The site on this D,D-heptose 1,7-bisphosphate phosphatase from Alphaproteobacteria posed a problem of mixed chemistry. Nonpolar patches lay among acidic and basic side chains, so a helical minibinder of 73 residues had to cover the former while accommodating the charges around them. All structures and binding outcomes below were estimated by computation, and none was measured.

Target sequence: MAREDGLAQWVNIASRPAAGTPALFLDRDGTIIENIAYLSDPEAVSLIPGALETIGTFRAAGFAVIIVTNQSGVARGLVSPEQYHAVDSAVLERLGSGAVDASYACPFHLEGRDPYAVDHPWRKPRGGMIRAAAEDLQLDLAGSIMVGDSLTDIVAAADAGVGHAIHVLTGHGARERAAVEQWIAEQRRDGFGPRVKCVASIAELEPGRIVS

Starting binder sequence: SLDDRFEDLLDELEREDDDDGDAFSRFSRRDIRQIKRAYRKAKRRGDKAAMLFLLAIALELYDDFFDYLDKVN

This is the structural model for those sequences.
Amino acid sequence: MAREDGLAQWVNIASRPAAGTPALFLDRDGTIIENIAYLSDPEAVSLIPGALETIGTFRAAGFAVIIVTNQSGVARGLVSPEQYHAVDSAVLERLGSGAVDASYACPFHLEGRDPYAVDHPWRKPRGGMIRAAAEDLQLDLAGSIMVGDSLTDIVAAADAGVGHAIHVLTGHGARERAAVEQWIAEQRRDGFGPRVKCVASIAELEPGRIVS
Amino acid sequence: SLDDRFEDLLDELEREDDDDGDAFSRFSRRDIRQIKRAYRKAKRRGDKAAMLFLLAIALELYDDFFDYLDKVN
């Protein structure tokens, strides 16, 4: 229930959905906010067009909303924990009260510095943050959706058992789209992993068109 | 192909790394060799899920490394 492994400061649970609720899992950088490498300035937070509206439609459809973000800037010493929390607070403020149930961040990277120089199961493409959120909030992963701009988001969804994944072109998405399309082709033959759709941005997501 | 994309990404990371000689470059080179080794092992056993996982790691390393270089230069 509570984090006993030193991870509590990297989790912000603002509200708890009913047990068995499916979630919209959202990558942060390049998916819901404009991508700035090692973002440390809360004043520089800028929502991607349509992010707020899309989150609202998923909440109205009964989805919990969970942010899951790799933050290697903390490991590399480019973003202090205090700066991470200030940016996280600014993101939540811009999205508005009640928009996000929880945020999960992975501060670890092997090429970082202690205490963050760890190959940690929370770092995407591993699914550890998604699994932690499902355990903490009793979420329905099979009915859930992961949205991100990177193949790492798709693979993290697969690793955690999330039923659907969406790749966007914002952020690093255009550069990674070909790899995602190849993943879809390979996984379609094997029948393993989430159902994956490719869209231009978070603005194009509609709950009824993904899980209907 | 998946093999071609994986090898191209890791070869590019090794090229950028070889001539610098700094501590960060040295750490990246060790990680790249380990990832290549794991990928070849997954390929020999036909483990497509592991191969795709390692491609995702390679893409993450590539993006993070060049973002880091841009930030510190």
């Amino acid at each position: 229930m509570a984090r006993e492994d030193g991870l509590a400061q990297w989790v912000n649970i603002a509200s708890r959905p009913a047990a068995g609720t499916p979630a919209l899992f959202l990558d942060r950088d390049g998916t819901i906010i404009e991508n700035i490498a090692y973002l440390s300035d809360p004043e520089a937070v800028s929502l991607i067009p349509g992010a707020l509206e899309t989150i609202g439609t998923f909440r109205a459809a009964g989805f919990a909303v969970i942010i899951v973000t790799n933050q290697s800037g903390v490991a590399r010493g480019l973003v202090s924990p205090e700066q991470y929390h200030a940016v996280d607070s600014a993101v939540l403020e811009r999205l508005g009260s009640g928009a996000v149930d929880a945020s999960y961040a992975c501060p670890f990277h092997l090429e970082g510095r202690d205490p963050y120089a760890v190959d940690h199961p929370w770092r995407k493409p591993r699914g550890g943050m998604i699994r932690a959120a499902a355990e903490d909030l009793q979420l329905d992963l099979a009915g859930s959706i992961m949205v991100g701009d990177s193949l790492t988001d798709i693979v993290a969804a697969a690793d955690a058992g999330v039923g659907h994944a969406i790749h966007v072109l914002t952020g690093h998405g255009a550069r990674e789209r070909a790899a995602v399309e190849q993943w879809i082709a390979e996984q379609r033959r094997d029948g393993f992993g989430p159902r994956v759709k490719c869209v231009a941005s978070i603005a194009e997501l509609e709950p009824g068109r993904i899980v209907s | 192909s998946l093999d071609d994309r994986f090898e191209d990404l890791l070869d590019e990371l090794e090229r950028e790394d070889d001539d610098d000689g700094d501590a960060f470059s040295r750490f990246s080179r060790r990680d790249i060799r380990q990832i290549k080794r794991a990928y070849r092992k997954a390929k020999r056993r036909g483990d497509k899920a592991a191969m795709l996982f390692l491609l995702a790691i390679a893409l993450e390393l590539y993006d993070d490394f060049f973002d880091y270089l841009d930030k510190v230069n």

The starting binder, which served as the initial working design, laid its fourth helix across the site, with further contacts coming mainly from its first and second helices. Each mutant was made from the working design of the moment and compared with it.

The first mutant carried p.Leu59Phe, in the middle of the fourth helix, where leucine had packed against target Leu151 and Glu176. The edit was predicted to impair binding and was set aside. No reliable bound arrangement emerged, so the ring's contacts were unknown, but a rigid aromatic group may have fitted poorly in the space that leucine filled.

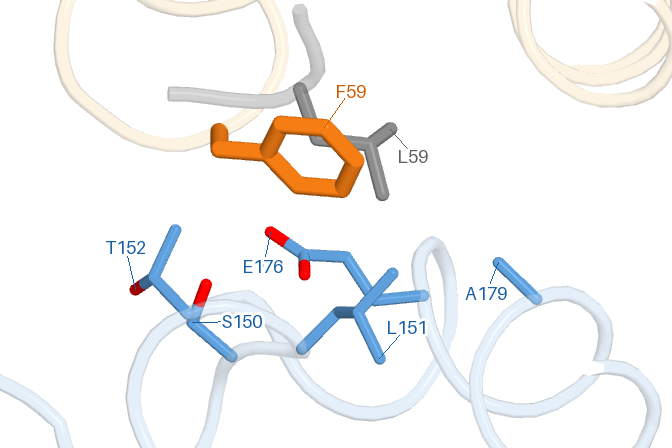
Binder edit p.Leu59Phe near target Leu151, Glu176 and Ala179, with the old side chain in gray, the new one in orange and target residues in blue. Throughout, dashed lines are the polar contacts of just the one model drawn; the text counts only contacts that most of the models share.

One position along, p.Glu60Ala replaced a binder glutamate that formed a salt bridge with target Arg123. The calculation disfavored this mutant and could not place it with confidence. Alanine has neither the reach nor the charge to pair with arginine, which probably accounted for the loss.

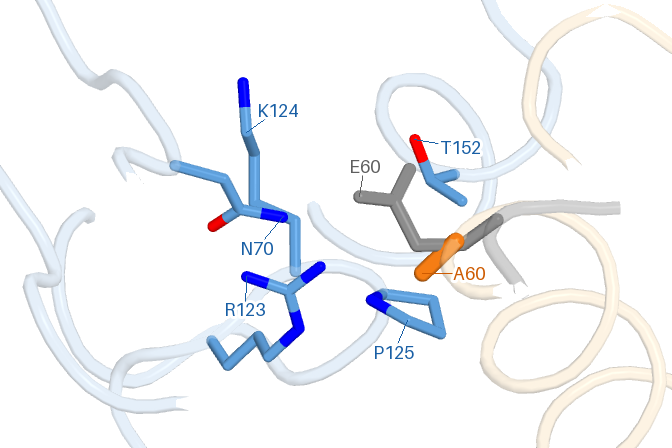
Edit p.Glu60Ala, laid onto the working design's pose, near target Asn70, Arg123 and Thr152.

Earlier in the same helix, binder Leu52 rested against target Trp183. Changing it, as p.Leu52Asn, was predicted to be damaging, and the binding mode became uncertain. A small polar amide was presumably a poor substitute for hydrocarbon against the indole ring.

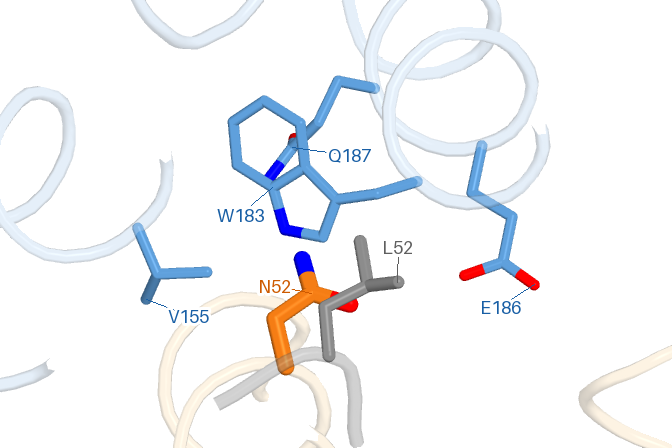
Edit p.Leu52Asn near target Val155, Trp183 and Glu186.

In the binder's first helix, p.Leu2Val shortened a side chain that lay against target Gln182. Predicted binding worsened, and no dependable pose was found. Valine branches close to the backbone and suits helices less well than leucine, which may have mattered, though the contacts offered no explanation.

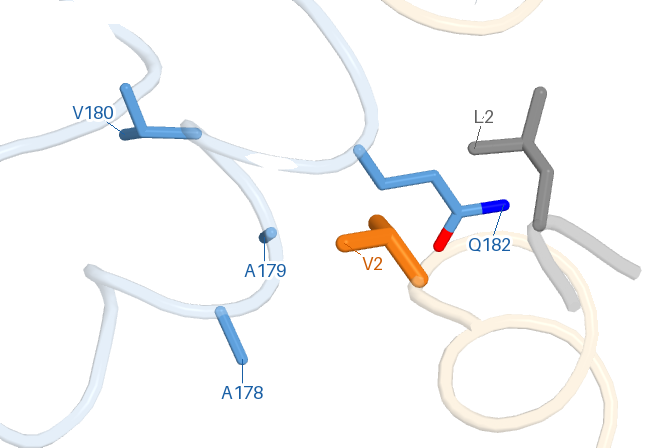
Edit p.Leu2Val, superimposed on the working design's pose, near target Ala178, Ala179 and Gln182.

The next mutant combined p.Ser1Ala with p.Leu59Phe. The binder's terminal serine had only grazed target Gln182, while Leu59 contacted target Leu151 and Glu176. The pair was disfavored by the calculation, which produced no trustworthy complex. Since phenylalanine alone had already been unfavorable, this showed only that the alanine did not rescue it.

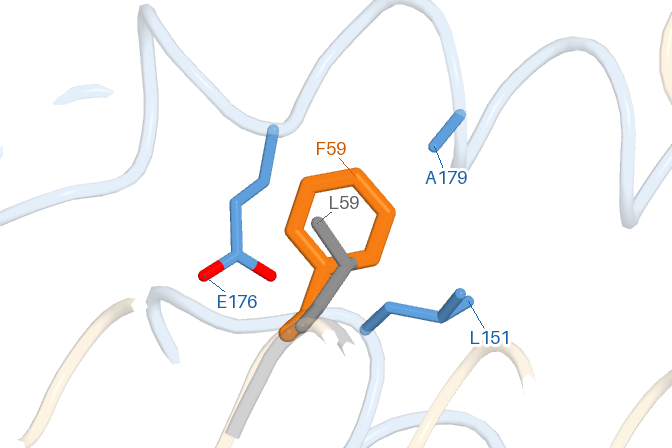
The p.Leu59Phe edit of the double mutant near target Leu151, Glu176 and Ala179.

With p.Glu60Gln, the binder's salt-bridge partner for target Arg123 became an amide of nearly the same shape. This edit was predicted to impair binding and left the placement unresolved. Alanine and glutamine differ in size but both lack the negative charge, so charge was the likeliest requirement here.

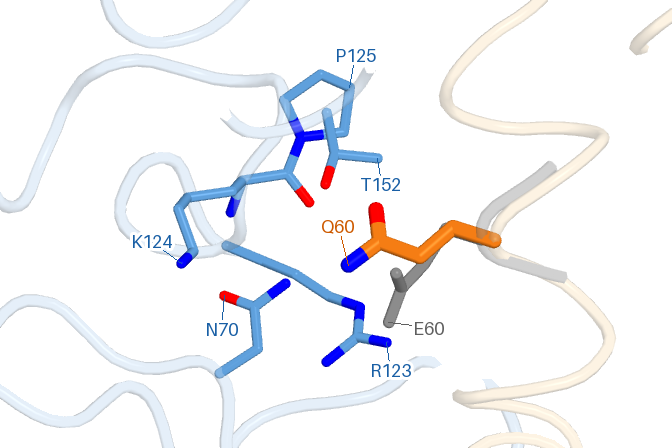
Edit p.Glu60Gln, overlaid on the working design's pose, near target Asn70, Arg123 and Thr152.

Toward the end of the fourth helix, p.Tyr68Glu replaced a ring that packed against target Tyr38, Arg76 and Leu78. The change was predicted to be damaging, with no convincing docked structure. Glutamate could in principle pair with the arginine, but it probably could not replace the ring's broad contact with tyrosine and leucine.

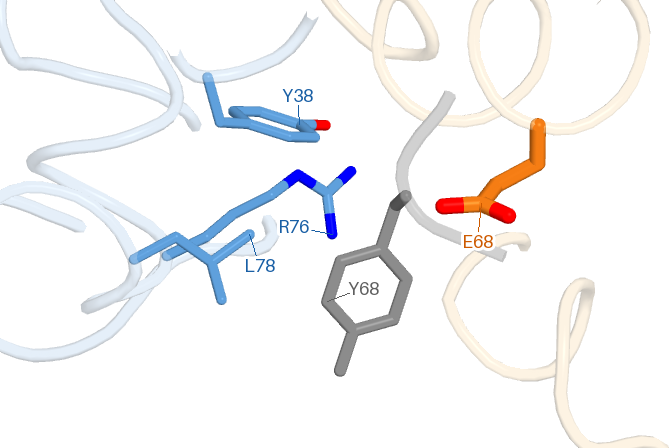
Edit p.Tyr68Glu, placed in the working design's pose, near target Tyr38, Arg76 and Leu78.

The edit p.Leu55Gly removed a binder side chain that touched target Leu151. The calculation disfavored it and settled on no clear pose. Glycine gave up the nonpolar contact and may also have loosened the main binding helix.

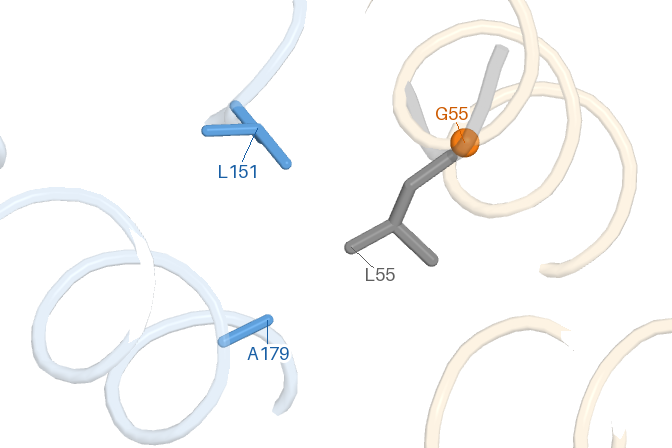
Edit p.Leu55Gly near target Leu151 and Ala179.

In p.Asp63Asn, an amide replaced a binder carboxylate that packed against target His172 and formed a salt bridge with Arg175, while also sitting near the like charge of Glu176. The edit was predicted to improve binding greatly, and this mutant became the working design. Asn63 stayed against His172 and hydrogen-bonded to both Arg175 and Glu176. Because an amide can both donate and accept hydrogen bonds, it could serve the two oppositely charged neighbors, and relief of the repulsion probably outweighed the lost salt bridge.

Contacts also shifted elsewhere. Binder Phe27 gained packing and a backbone hydrogen bond with target Arg76, and binder Arg29 gained a backbone hydrogen bond with target Glu111. Binder Asp31 no longer sat close to that glutamate, while binder Phe53 lost touch with target Val155.

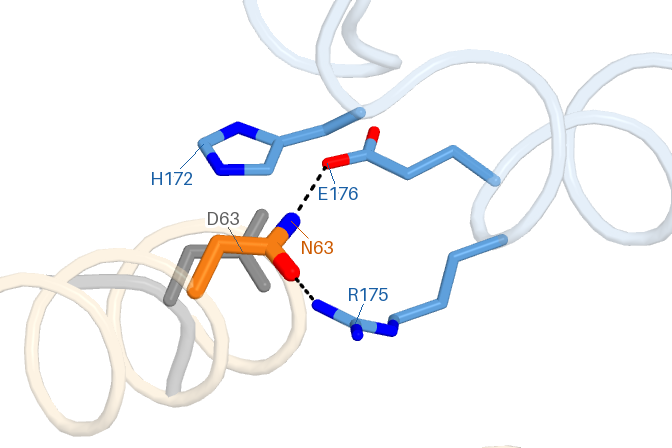
Edit p.Asp63Asn near target His172, Arg175 and Glu176.

About a helical turn further on, p.Asp67Val altered a binder residue that now packed against target Ala37 and hydrogen-bonded to His172. It was predicted to be severely damaging, and confidence in the pose was lost. Valine cannot make that hydrogen bond, and its branching may have strained the helix as well.

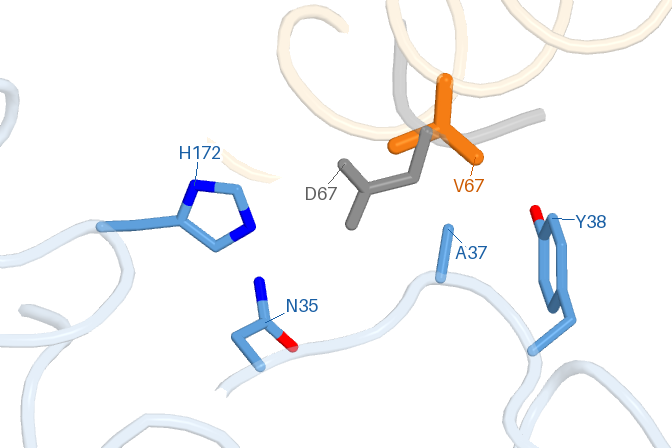
Edit p.Asp67Val near target Asn35, Ala37, Tyr38 and His172.

The edit p.Asp64Ser shortened a binder residue that made a salt bridge with target Arg76 and both a backbone and a side-chain hydrogen bond with Tyr38. The mutant was disfavored by the calculation. Ser64 retained only the backbone hydrogen bond, apparently because a short, neutral side chain could not stand in for the carboxylate.

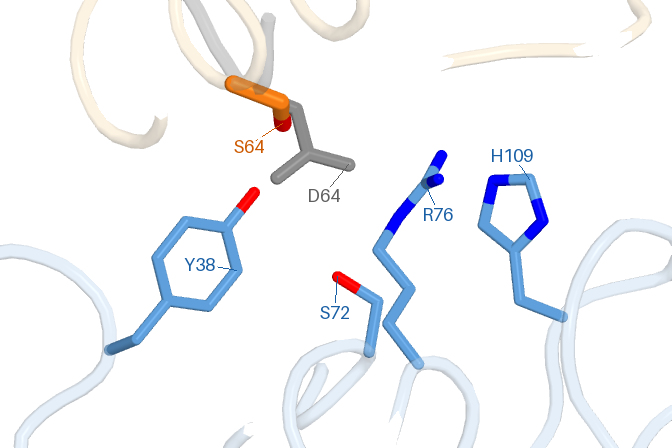
Edit p.Asp64Ser near target Tyr38, Ser72, Arg76 and His109.

Back in the first helix, p.Leu2Glu put a charge where the binder's leucine now touched target Gln182 and Glu186. It was predicted to be tolerated, with essentially no change, and the working design kept its leucine. Glu2 made no lasting contact, but binder Asp4 and Arg5 took up interactions with target Gln182. Farther away, binder Phe27 lost its backbone hydrogen bond to target Arg76, and binder Arg30 lost its packing and salt bridge with target Glu111. The gains and losses may have balanced. Leucine thus seemed dispensable here, although valine had been tested in a different background.

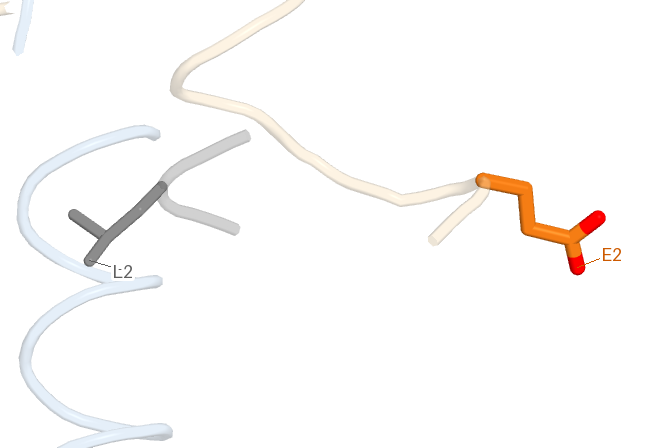
Edit p.Leu2Glu, with the previous binder laid onto the new pose and no target residue near enough to be drawn.

The mutant p.Leu59Lys introduced a positive charge where binder leucine packed between target Leu151 and Glu176. The edit was predicted to impair binding severely and yielded no credible complex. Any attraction to Glu176 was evidently insufficient. Together with the phenylalanine result, this suggested a space suited to a nonpolar side chain of leucine's size and shape.

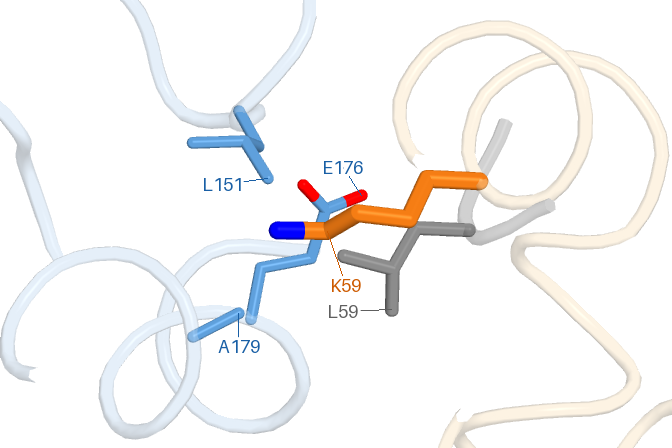
Edit p.Leu59Lys, mapped onto the working design's pose, near target Leu151, Glu176 and Ala179.

One turn away, p.Leu55Glu replaced another binder contact with target Leu151. The calculation strongly disfavored it, and the bound geometry was undetermined. Glutamate favors helices far more than glycine does, so the likely common cause at this position was the loss of nonpolar packing, with the burial of a charge perhaps adding a cost.

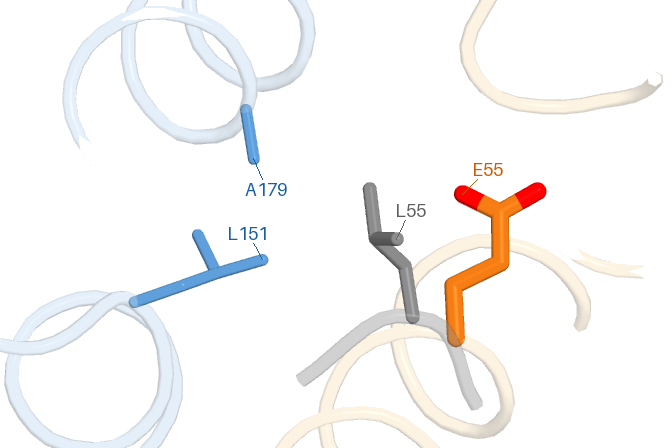
Edit p.Leu55Glu near target Leu151 and Ala179.

In the binder's second helix, p.Phe27Met changed the residue that lay against target Arg76 and made a backbone hydrogen bond to it. This was predicted to be damaging. Met27 packed against target Glu111 instead, and binder Phe24 took over the contact with Arg76. Binder Arg29 lost its backbone hydrogen bond to Glu111 and Arg30 its packing there, while binder Asp31 moved back against that like charge. The flat ring may have suited the arginine better and held this segment in place.

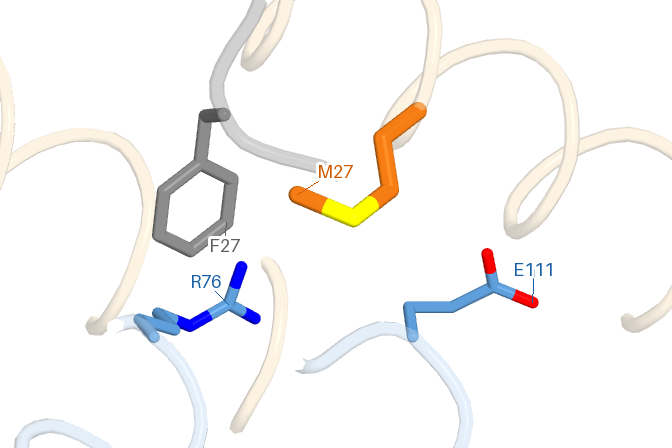
Edit p.Phe27Met near target Arg76 and Glu111, with the previous binder laid onto the new pose.

Two edits in the fourth helix came together, p.Leu52Phe and p.Tyr62Leu. Binder Leu52 had packed against target Trp183 and Phe192, and binder Tyr62 against target Arg175. The combination was predicted to be advantageous and became the working design. Phe52 kept both aromatic partners and added target Gln182 and Glu186, while Leu62 still touched Arg175. Binder Phe53 regained target Val155, although binder Arg30 lost its packing on target Glu111 and binder Asp64 lost its side-chain hydrogen bond to target Tyr38. Broader nonpolar coverage at position 52 would fit the earlier asparagine result, but neither edit was tested alone, so the gain could not be assigned.

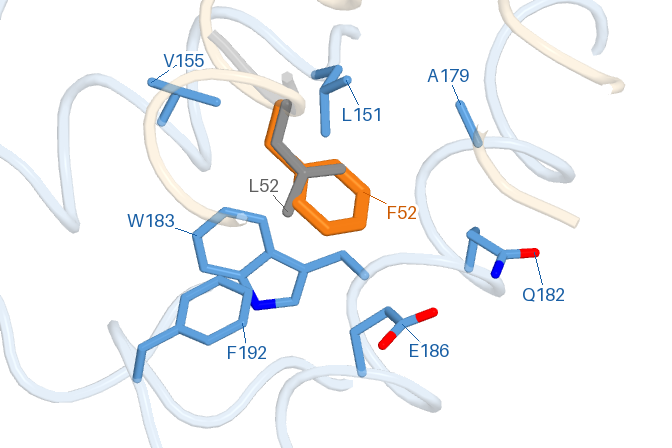
The p.Leu52Phe edit of the double mutant near target Gln182, Trp183, Glu186 and Phe192.

The edit p.Arg5Leu replaced a first-helix arginine that packed against target Ala178 and Ala179. The calculation favored it, and it was carried forward. Leu5 lay against target Ala178 and Gln182, binder Leu55 picked up target Ala179, and binder Ser28 gained a hydrogen bond to target Glu111. The arginine had made no salt bridge with the target, so a compact hydrocarbon probably suited the alanine-rich surface better.

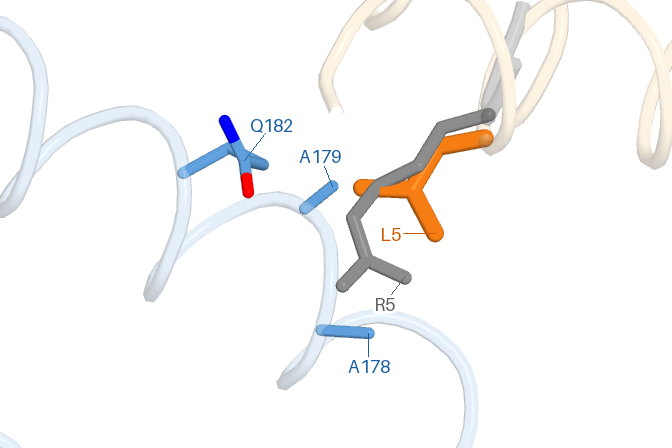
Edit p.Arg5Leu near target Ala178, Ala179 and Gln182.

That mutant was the best design overall, carrying p.Arg5Leu, p.Leu52Phe, p.Tyr62Leu and p.Asp63Asn. Its modelled interface was confident, and it was predicted to bind far better than the starting design.

Final binder sequence: SLDDLFEDLLDELEREDDDDGDAFSRFSRRDIRQIKRAYRKAKRRGDKAAMFFLLAIALELLNDFFDYLDKVN

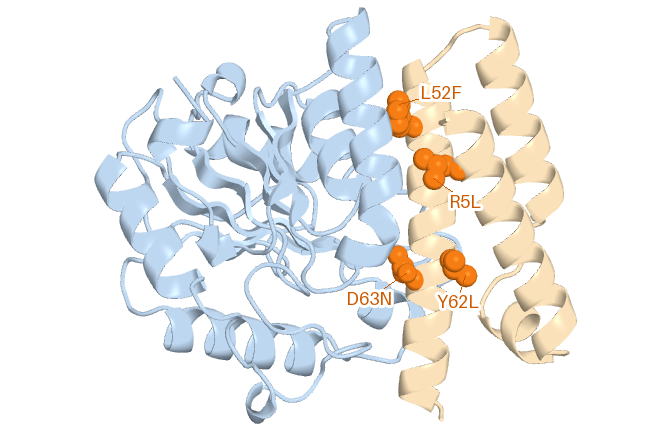
The final complex, with the target in pale blue, the binder in pale orange and side chains that differ from the start as orange spheres.

Taken together, the predictions favored a helix with a nonpolar stripe and well-matched polar groups beside it. Binder positions 55 and 59 did best with leucine against target Leu151, next to Phe53, Ala56 and Ile57, which covered target Pro125 but were never varied. Position 52 suited a large nonpolar side chain against target Trp183 and Phe192, with phenylalanine favored in company with Leu62. Leucine was preferred at position 5, and phenylalanine at position 27 against target Arg76.

Among the polar positions, the predictions favored glutamate at binder position 60 for target Arg123, a neutral amide at 63 for target Arg175 and Glu176, and aspartate at 67 for target His172. Asp64 and Tyr68 were also preferred to their replacements, although in the final model Asp64 kept only its backbone hydrogen bond and Tyr68 made no steady contact. The changes to avoid, by these calculations, were charge or lost side-chain packing against target Leu151, an aromatic ring at binder position 59, a small polar group against target Trp183, removal of the acids facing target Arg123 and His172, and a carboxylate beside target Glu176.